Substitutions in a minibinder against xylose isomerase

The target is xylose isomerase from Planctomycetota, possibly a single domain of it.

Target sequence: MNLEYAVDRLYEVGWLPMVGMELETLPDGRRYPSVLAVQREFARAGLELAIKHNLMFNCYRATWGPAGEPLDERHAADERHGTVVGACEREAAVYALAQLHEAQLRAAHSERQLASATA

Starting binder sequence: GPLRVEVIFEHDTRGGVDEIRILSEQDRETTDDDLDEVLDELPVLAAAFRSQFGPIRRVRARLTGRGFDYDEAEVERMIEDFLQ

Modelled complex:
Amino acid sequence: MNLEYAVDRLYEVGWLPMVGMELETLPDGRRYPSVLAVQREFARAGLELAIKHNLMFNCYRATWGPAGEPLDERHAADERHGTVVGACEREAAVYALAQLHEAQLRAAHSERQLASATA
Amino acid sequence: GPLRVEVIFEHDTRGGVDEIRILSEQDRETTDDDLDEVLDELPVLAAAFRSQFGPIRRVRARLTGRGFDYDEAEVERMIEDFLQ
């Protein structure tokens, strides 16, 4: 687990920094969203992201799901649910955002395949 | 004595590995509730690591402490069965 790898994953799923977004900077100069910026992105999608310190293993678990519903870290990952782990809050938030973008890409692909099948 | 649990997840990689190592240590005497909490948490962490880093090829565990009946192979099988 490390923050650089999490940022690699985020860019690989097509995330790009936006004007006005609160960003932090890696030692190598790459920019990544702050924890608050990540939480705002989930909120824009109608979702909630909670990050909890797992004291037992000294890691951070980020759980996300539909806003207004109880978060369930045991829920299977899908387009509206997920759980990731990082060594710090920043790392966990970046992984969660990457997971959200992957889920959105899968959902878009599935809709295109359904439209093709009905055509 | 204090409970120490170290678990290593070996991931199937295309370009050079890796292992994810997690460690639970406590500064105080271990209770049965501490062990139960560890064993309840490990499958959740394993599923998250599989989601983040790809398939887990092998799980290895080391437990140090006393007062419980589990051995390392049972813990490893429990996690591997959960990941099936």
């Amino acid at each position: 687990m490390n923050l650089e790898y999490a940022v690699d994953r985020l860019y690989e799923v097509g995330w790009l920094p936006m004007v006005g977004m609160e960003l932090e900077t890696l030692p190598d100069g790459r920019r990544y969203p702050s924890v608050l910026a990540v939480q705002r992105e989930f909120a824009r999608a109608g979702l909630e992201l909670a990050i909890k310190h797992n004291l037992m293993f000294n890691c951070y678990r980020a759980t996300w799901g539909p806003a207004g519903e109880p978060l369930d870290e045991r829920h299977a990952a899908d387009e509206r649910h997920g759980t990731v782990v990082g060594a710090c809050e920043r790392e966990a938030a970046v992984y969660a955002l990457a997971q959200l973008h992957e889920a959105q890409l899968r959902a878009a692909h599935s809709e295109r395949q359904l439209a093709s099948a009905t055509a | 004595g204090p409970l120490r649990v170290e678990v290593i997840f070996e991931h199937d990689t295309r370009g050079g590995v890796d292992e994810i190592r997690i460690l639970s240590e406590q500064d105080r005497e271990t209770t049965d509730d501490d062990l139960d909490e560890v064993l309840d948490e490990l499958p959740v962490l394993a599923a998250a690591f599989r989601s983040q880093f790809g398939p887990i090829r092998r799980v290895r565990a080391r437990l140090t402490g006393r007062g419980f009946d589990y051995d390392e192979a049972e813990v490893e099988r429990m996690i591997e069965d959960f990941l099936q």

Every statement about binding rests on a computed assessment of a predicted structure, and nothing here is measured.

The first mutant is Q52->E, in the binder's first helix. Q52 rests against target V84 and V85 and hydrogen bonds to the backbone of V85. The mutant ranks far lower than the starting design, which stays as the parent sequence. The model can no longer place the binder reliably. Glutamate has nearly the shape of glutamine but cannot donate a hydrogen bond, so the likely cost is a lost backbone partner and a charge pressed against two valines.

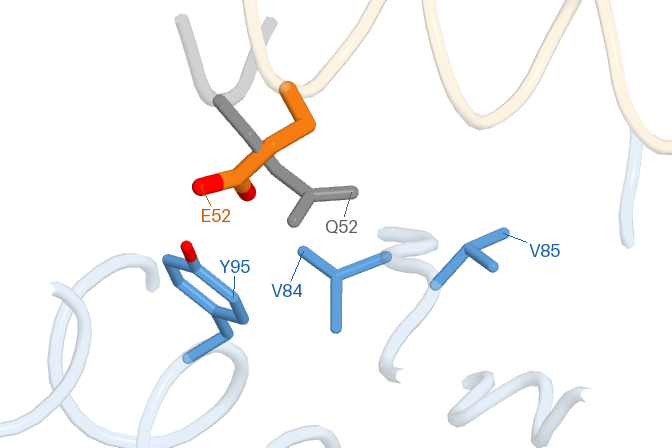
Q52->E near target V84, V85 and Y95, with the old side chain in gray, the new one in orange and target residues in blue. The close-ups each come from a single predicted structure, whose polar contacts are dashed; the description keeps to bonds found in a majority of the models.

Next is D40->P + L45->V, both in the same helix. The backbone of binder D40 hydrogen bonds to target R74, and L45 touches target F57. The pair is predicted to weaken binding greatly and is dropped. No dependable bound arrangement emerges. Proline lacks the amide hydrogen a helix needs, while valine is shorter than leucine and less suited to helices, so either could be responsible.

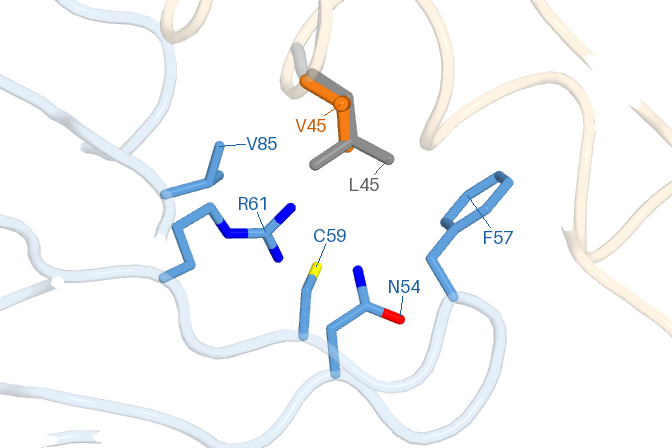
L45->V with target N54, F57, C59, R61 and V85.

In Q26->M + F53->L, the old Q26 on the binder's second strand only grazes target M56, while F53 in the first helix lies against target M1, Y5 and Y95. The ranking is essentially unchanged, and the parent sequence is kept. M26 finds no lasting partner, and L53 retains only target Y5. A smaller hydrophobic side chain appears tolerable at 53, at least in this pairing.

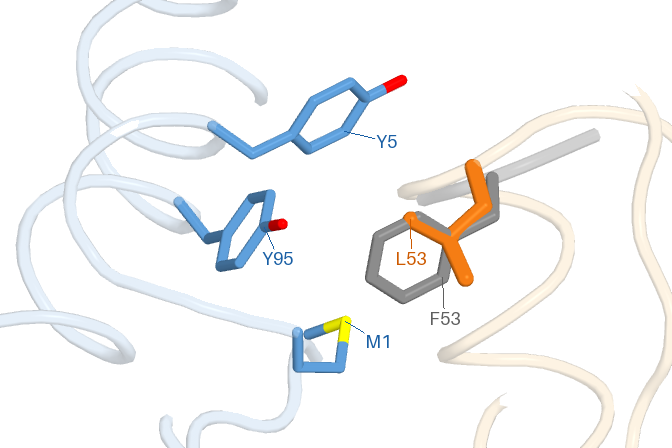
F53->L with target M1, Y5 and Y95.

I22->L alters a second-strand residue that sits against target F57. This mutant ranks higher and becomes the parent sequence. L22 touches the same F57, so the contacts do not explain the gain. Moving the branch one carbon away from the backbone may let the side chain fit the ring more comfortably.

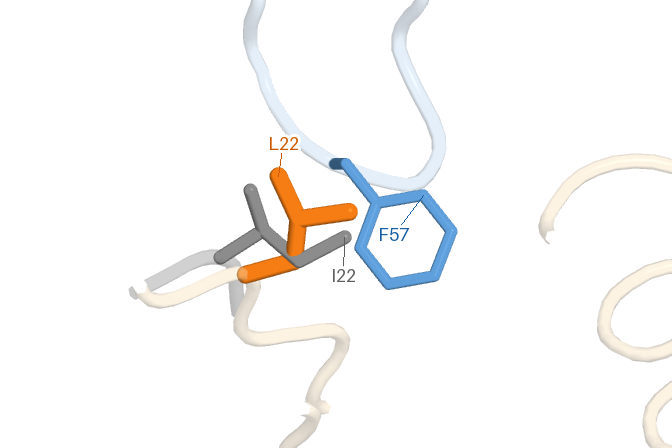
I22->L beside target F57.

A48->S adds a hydroxyl to a first-helix residue that touches target T83 and V84. Predicted binding holds about level, and the substitution is not kept. S48 hydrogen bonds to target R61 in place of the alanine's contacts. Elsewhere, binder E37 loses target M56, D40 loses its backbone bond to target R74, and V44 loses target E73. The new bond may simply offset these losses.

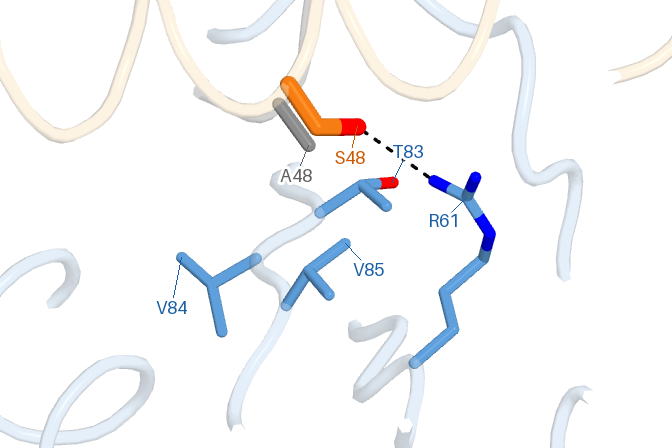
A48->S among target R61, T83, V84 and V85.

The next mutant is L22->F + Q52->E. Binder L22 contacts target F57, and Q52 still meets target V84 and V85, with its hydrogen bond to the V85 backbone. It ranks far below the parent sequence and is discarded. The binder's position on the target becomes uncertain. Q52->E had this effect alone, so it is probably sufficient here, and little can be concluded about F22.

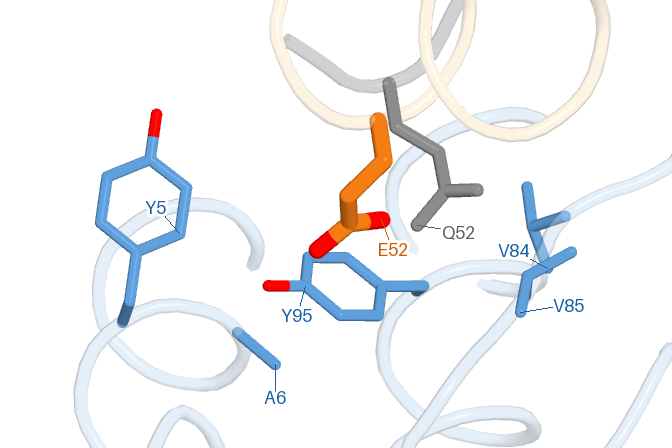
Q52->E, with the mutant laid onto the earlier design's pose, near target Y5, A6, V84, V85 and Y95.

L23->F + A48->M enlarges two binder side chains. L23, on the second strand, brushes target M56 and F57, and A48 meets target T83 and V84. There is no appreciable shift in rank, so the parent sequence stands. The backbone of F23 hydrogen bonds to target N58, and M48 reaches target R61, T83 and V85. Binder L3, V38 and L45 gain contacts with target M56, F57 and V85, respectively, but L22 loses F57 and S24 loses its side-by-side contact with M56 and F57. The interface seems rearranged more than improved.

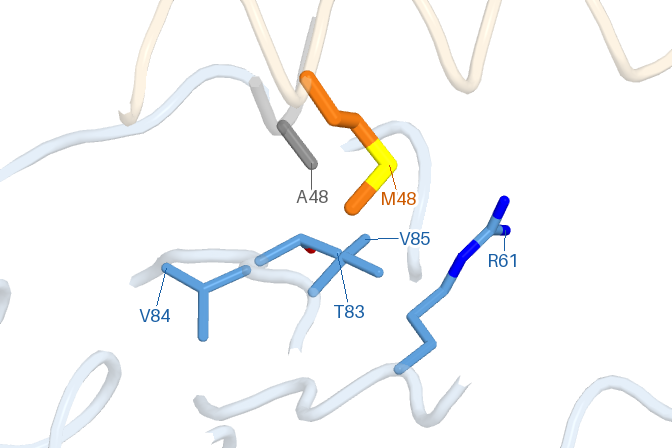
A48->M among target R61, T83, V84 and V85.

In Q26->F + L45->Y, binder Q26 has no persistent target contact in the parent sequence, and L45 touches only target F57. The combination is predicted to strengthen binding greatly, and both substitutions are carried forward. Y45 hydrogen bonds to target N54 and R61 while lying against F57, C59, R61 and V85. Binder V38 gains target F57 and D40 forms a salt bridge with target R74, although E41 loses a hydrogen bond to target N54. Tyrosine plausibly suits this mixed patch because its ring covers the nonpolar part while its hydroxyl serves the polar neighbours. F26 has no stable partner, which points toward Y45, but the two are not tested separately.

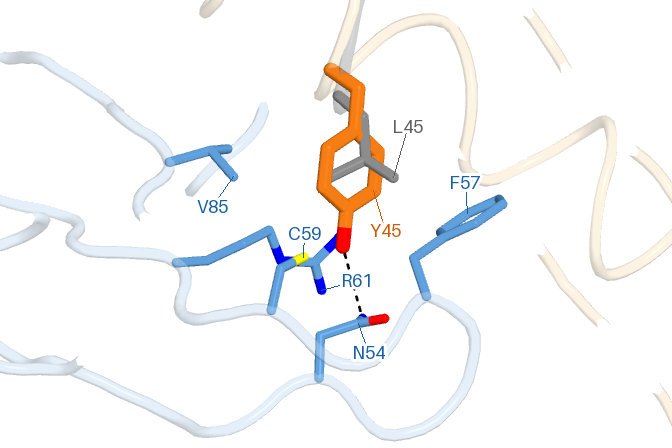
L45->Y with target N54, F57, C59, R61 and V85.

L23->R + F49->L follows. Binder L23 is at the fringe of target M56 and F57, and F49, in the first helix, leans on target V85. The mutant ranks lower, and neither substitution is retained. R23 is as peripheral as the leucine was, while L49 hardly reaches V85. New contacts from binder V44 to target R61 and from Y45 to target N54 do not make up the difference. Thinner hydrophobic cover over V85 is a reasonable explanation, though the added charge at 23 could contribute.

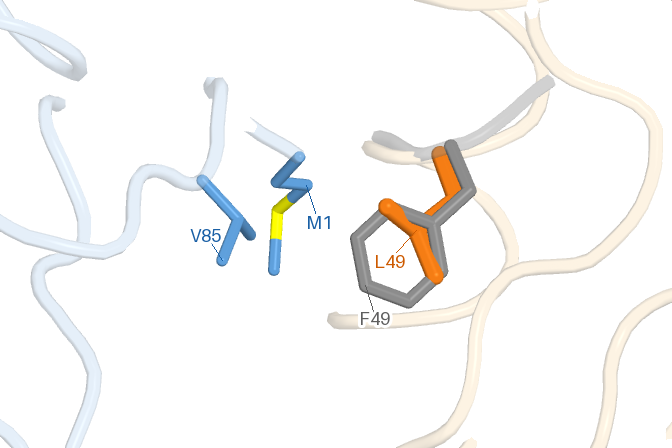
F49->L near target M1 and V85.

V17->I lengthens a binder loop residue that touches target Y5. It ranks about the same as the parent sequence, which remains in place. I17 keeps the Y5 contact, and binder F53 loses target M1. Either branched side chain seems adequate against this ring.

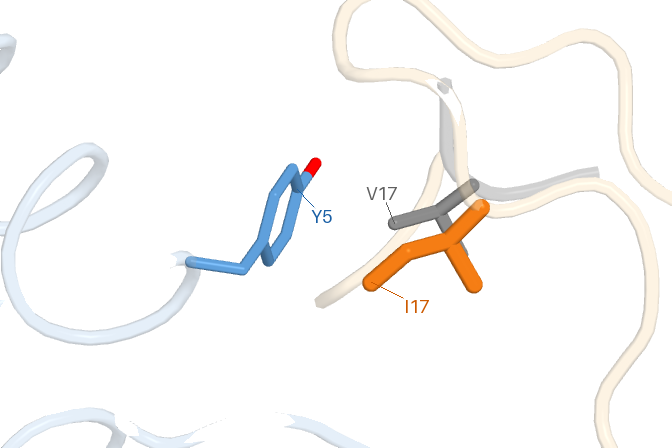
V17->I beside target Y5.

V38->L + F49->Q changes two residues of the first helix. Binder V38 nestles against target M56 and F57, and F49 against target V85. Predicted binding weakens sharply, and the mutant is set aside. The model finds no trustworthy placement for it. Glutamine puts a polar amide where a ring covered V85, and leucine may crowd M56 and F57. Both mutants that replace F49 rank lower, which suggests the ring matters, but each carries a second substitution.

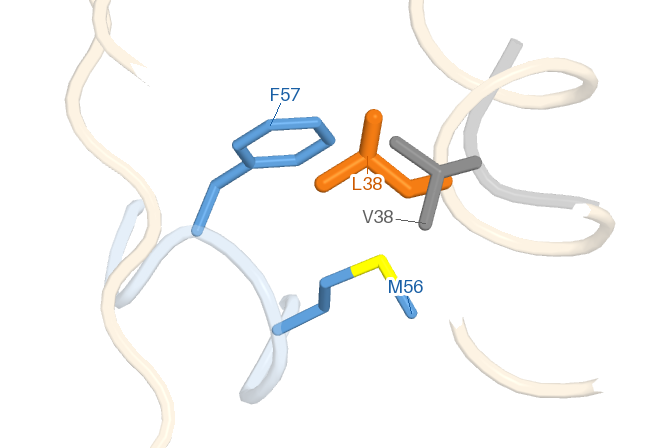
V38->L beside target M56 and F57.

D33->A + G67->V involves the binder's first helix and fourth strand, at positions with no regular contact with the target. The mutant ranks higher and takes over as the parent sequence. Neither new residue engages the target either. Elsewhere, binder L3 gains target M56, V7 gains target F57 and L22 gains target C59, while S24 stops lying against M56 and F57 and D40 loses its backbone bond to target R74. The effect is presumably indirect: alanine favors helices and valine favors strands, so either might steady the fold that presents the interface.

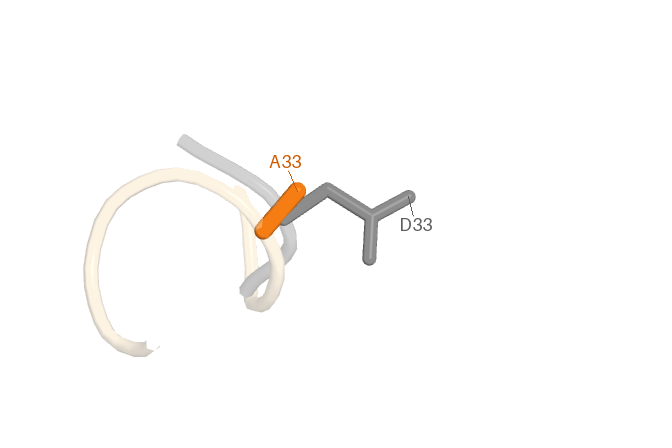
D33->A, with the old binder laid onto the new pose and no target residue near enough to be drawn.

L42->M replaces a first-helix leucine that contacts target F57. Predicted binding is much the same, and the leucine stays. M42 makes only glancing contact with F57, and binder V17 loses target Y5. With several other binder residues around F57, looser contact from this one may cost little.

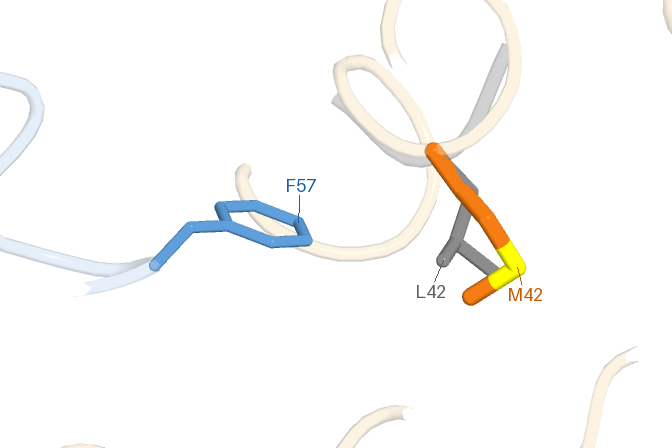
L42->M beside target F57.

In F26->G + Y45->L, binder F26 by now rests on target M56, and Y45 spans target N54, F57, C59, R61 and V85, hydrogen bonding to N54 and R61. The pair ranks below the parent sequence and is not adopted. G26 has no lasting contact, and L45 keeps only F57 and V85, without the hydrogen bonds. Binder V5 gains a backbone bond to target M56 and contact with F57, and F9 gains target M1, but L3, V17 and I20 lose target M56, Y5 and M1, respectively. The result fits an important role for tyrosine at 45, although glycine also removes a contact and may loosen the strand.

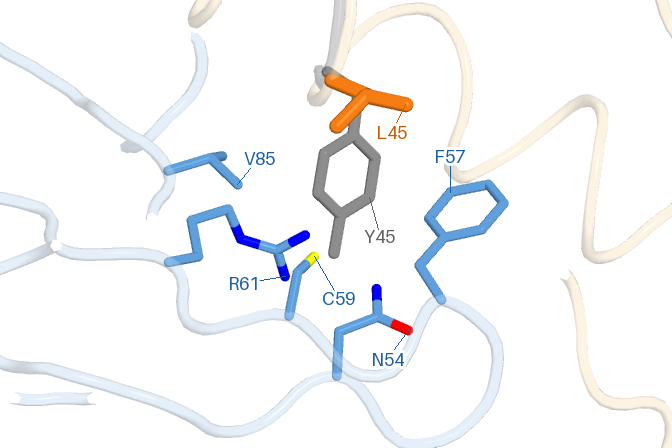
Y45->L with target N54, F57, C59, R61 and V85.

L22->F + F26->W puts larger side chains on the second strand, where binder L22 touches target F57 and C59 and F26 touches target M56. This is predicted to weaken binding, so the parent sequence is unchanged. F22 keeps both partners and adds target M1, while W26 shifts to target L55. Binder L23 loses its backbone hydrogen bond to target N58. The extra bulk at one or both positions may push the strand out of its preferred alignment.

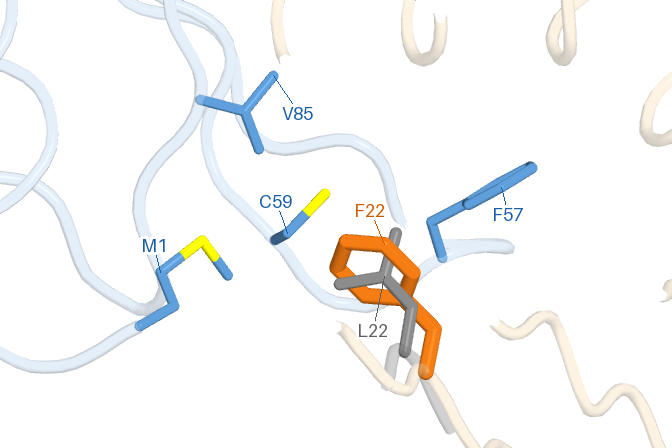
L22->F with target M1, F57, C59 and V85.

In A48->M + F82->L, binder A48 touches target T83 and V84. F82, in the second helix, lies against target E73 and R74 and hydrogen bonds to R74 through its backbone. The mutant ranks lower and is not kept. M48 adds target V85, but L82 only skims R74. Binder D40 and E41 gain salt bridges to R74 and V44 gains contact with it, while V17 loses target Y5, L22 loses target C59 and E41 loses its bond to target N54. Since M48 appeared earlier without a net penalty, losing the F82 ring is the likelier cause, though the background differs.

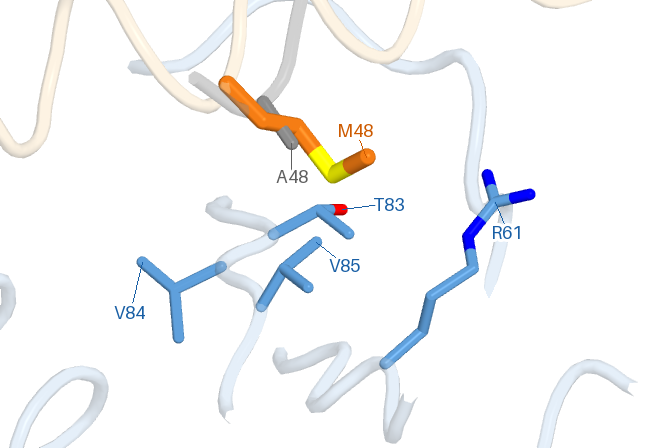
A48->M among target R61, T83, V84 and V85.

The best design overall carries I22->L + Q26->F + D33->A + L45->Y + G67->V. It ranks far higher than the starting design, and its interface is predicted with confidence.

Final binder sequence: GPLRVEVIFEHDTRGGVDEIRLLSEFDRETTDADLDEVLDELPVYAAAFRSQFGPIRRVRARLTGRVFDYDEAEVERMIEDFLQ

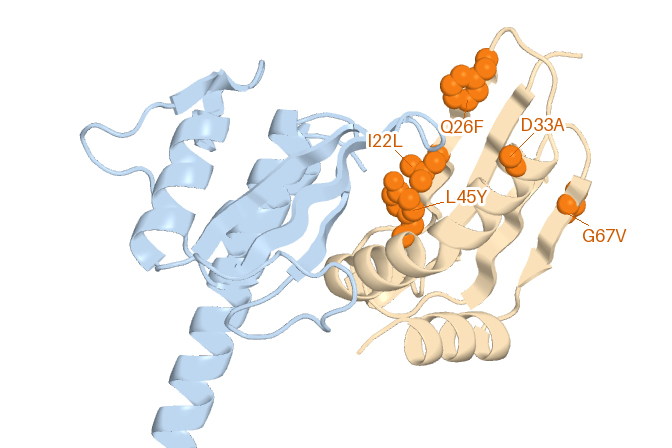
The whole final complex, with the target in pale blue, the binder in pale orange and side chains that differ from the start as orange spheres.

The predictions favor a binder that surrounds target M56 and F57 with hydrophobic side chains, here L3, V5, V7, L22, F26, V38 and L42, with leucine preferred to isoleucine at 22. They favor tyrosine at binder 45, where a ring can cover target F57, C59 and V85 and a hydroxyl can reach N54 and R61, next to the salt bridge from binder E41 to R61. Binder 52 is best left as glutamine, hydrogen bonded to the backbone of target V85. Phenylalanine appears preferable at binder 49, over target M1 and V85, and at 82, against target E73 and R74, although that evidence comes from paired substitutions. Binder positions 17, 42, 48 and 53 tolerate the modest changes tried, and residues suited to the local helix or strand may help even away from the interface.

The clearest thing the predictions disfavor is a negative charge at binder 52. With less certainty about the individual substitution, they also argue against proline within the first helix, a shorter aliphatic residue at 45, a smaller or polar one at 49, and larger rings at 22 and 26 together. Added contacts alone do not reliably bring stronger predicted binding, since they often come with losses elsewhere.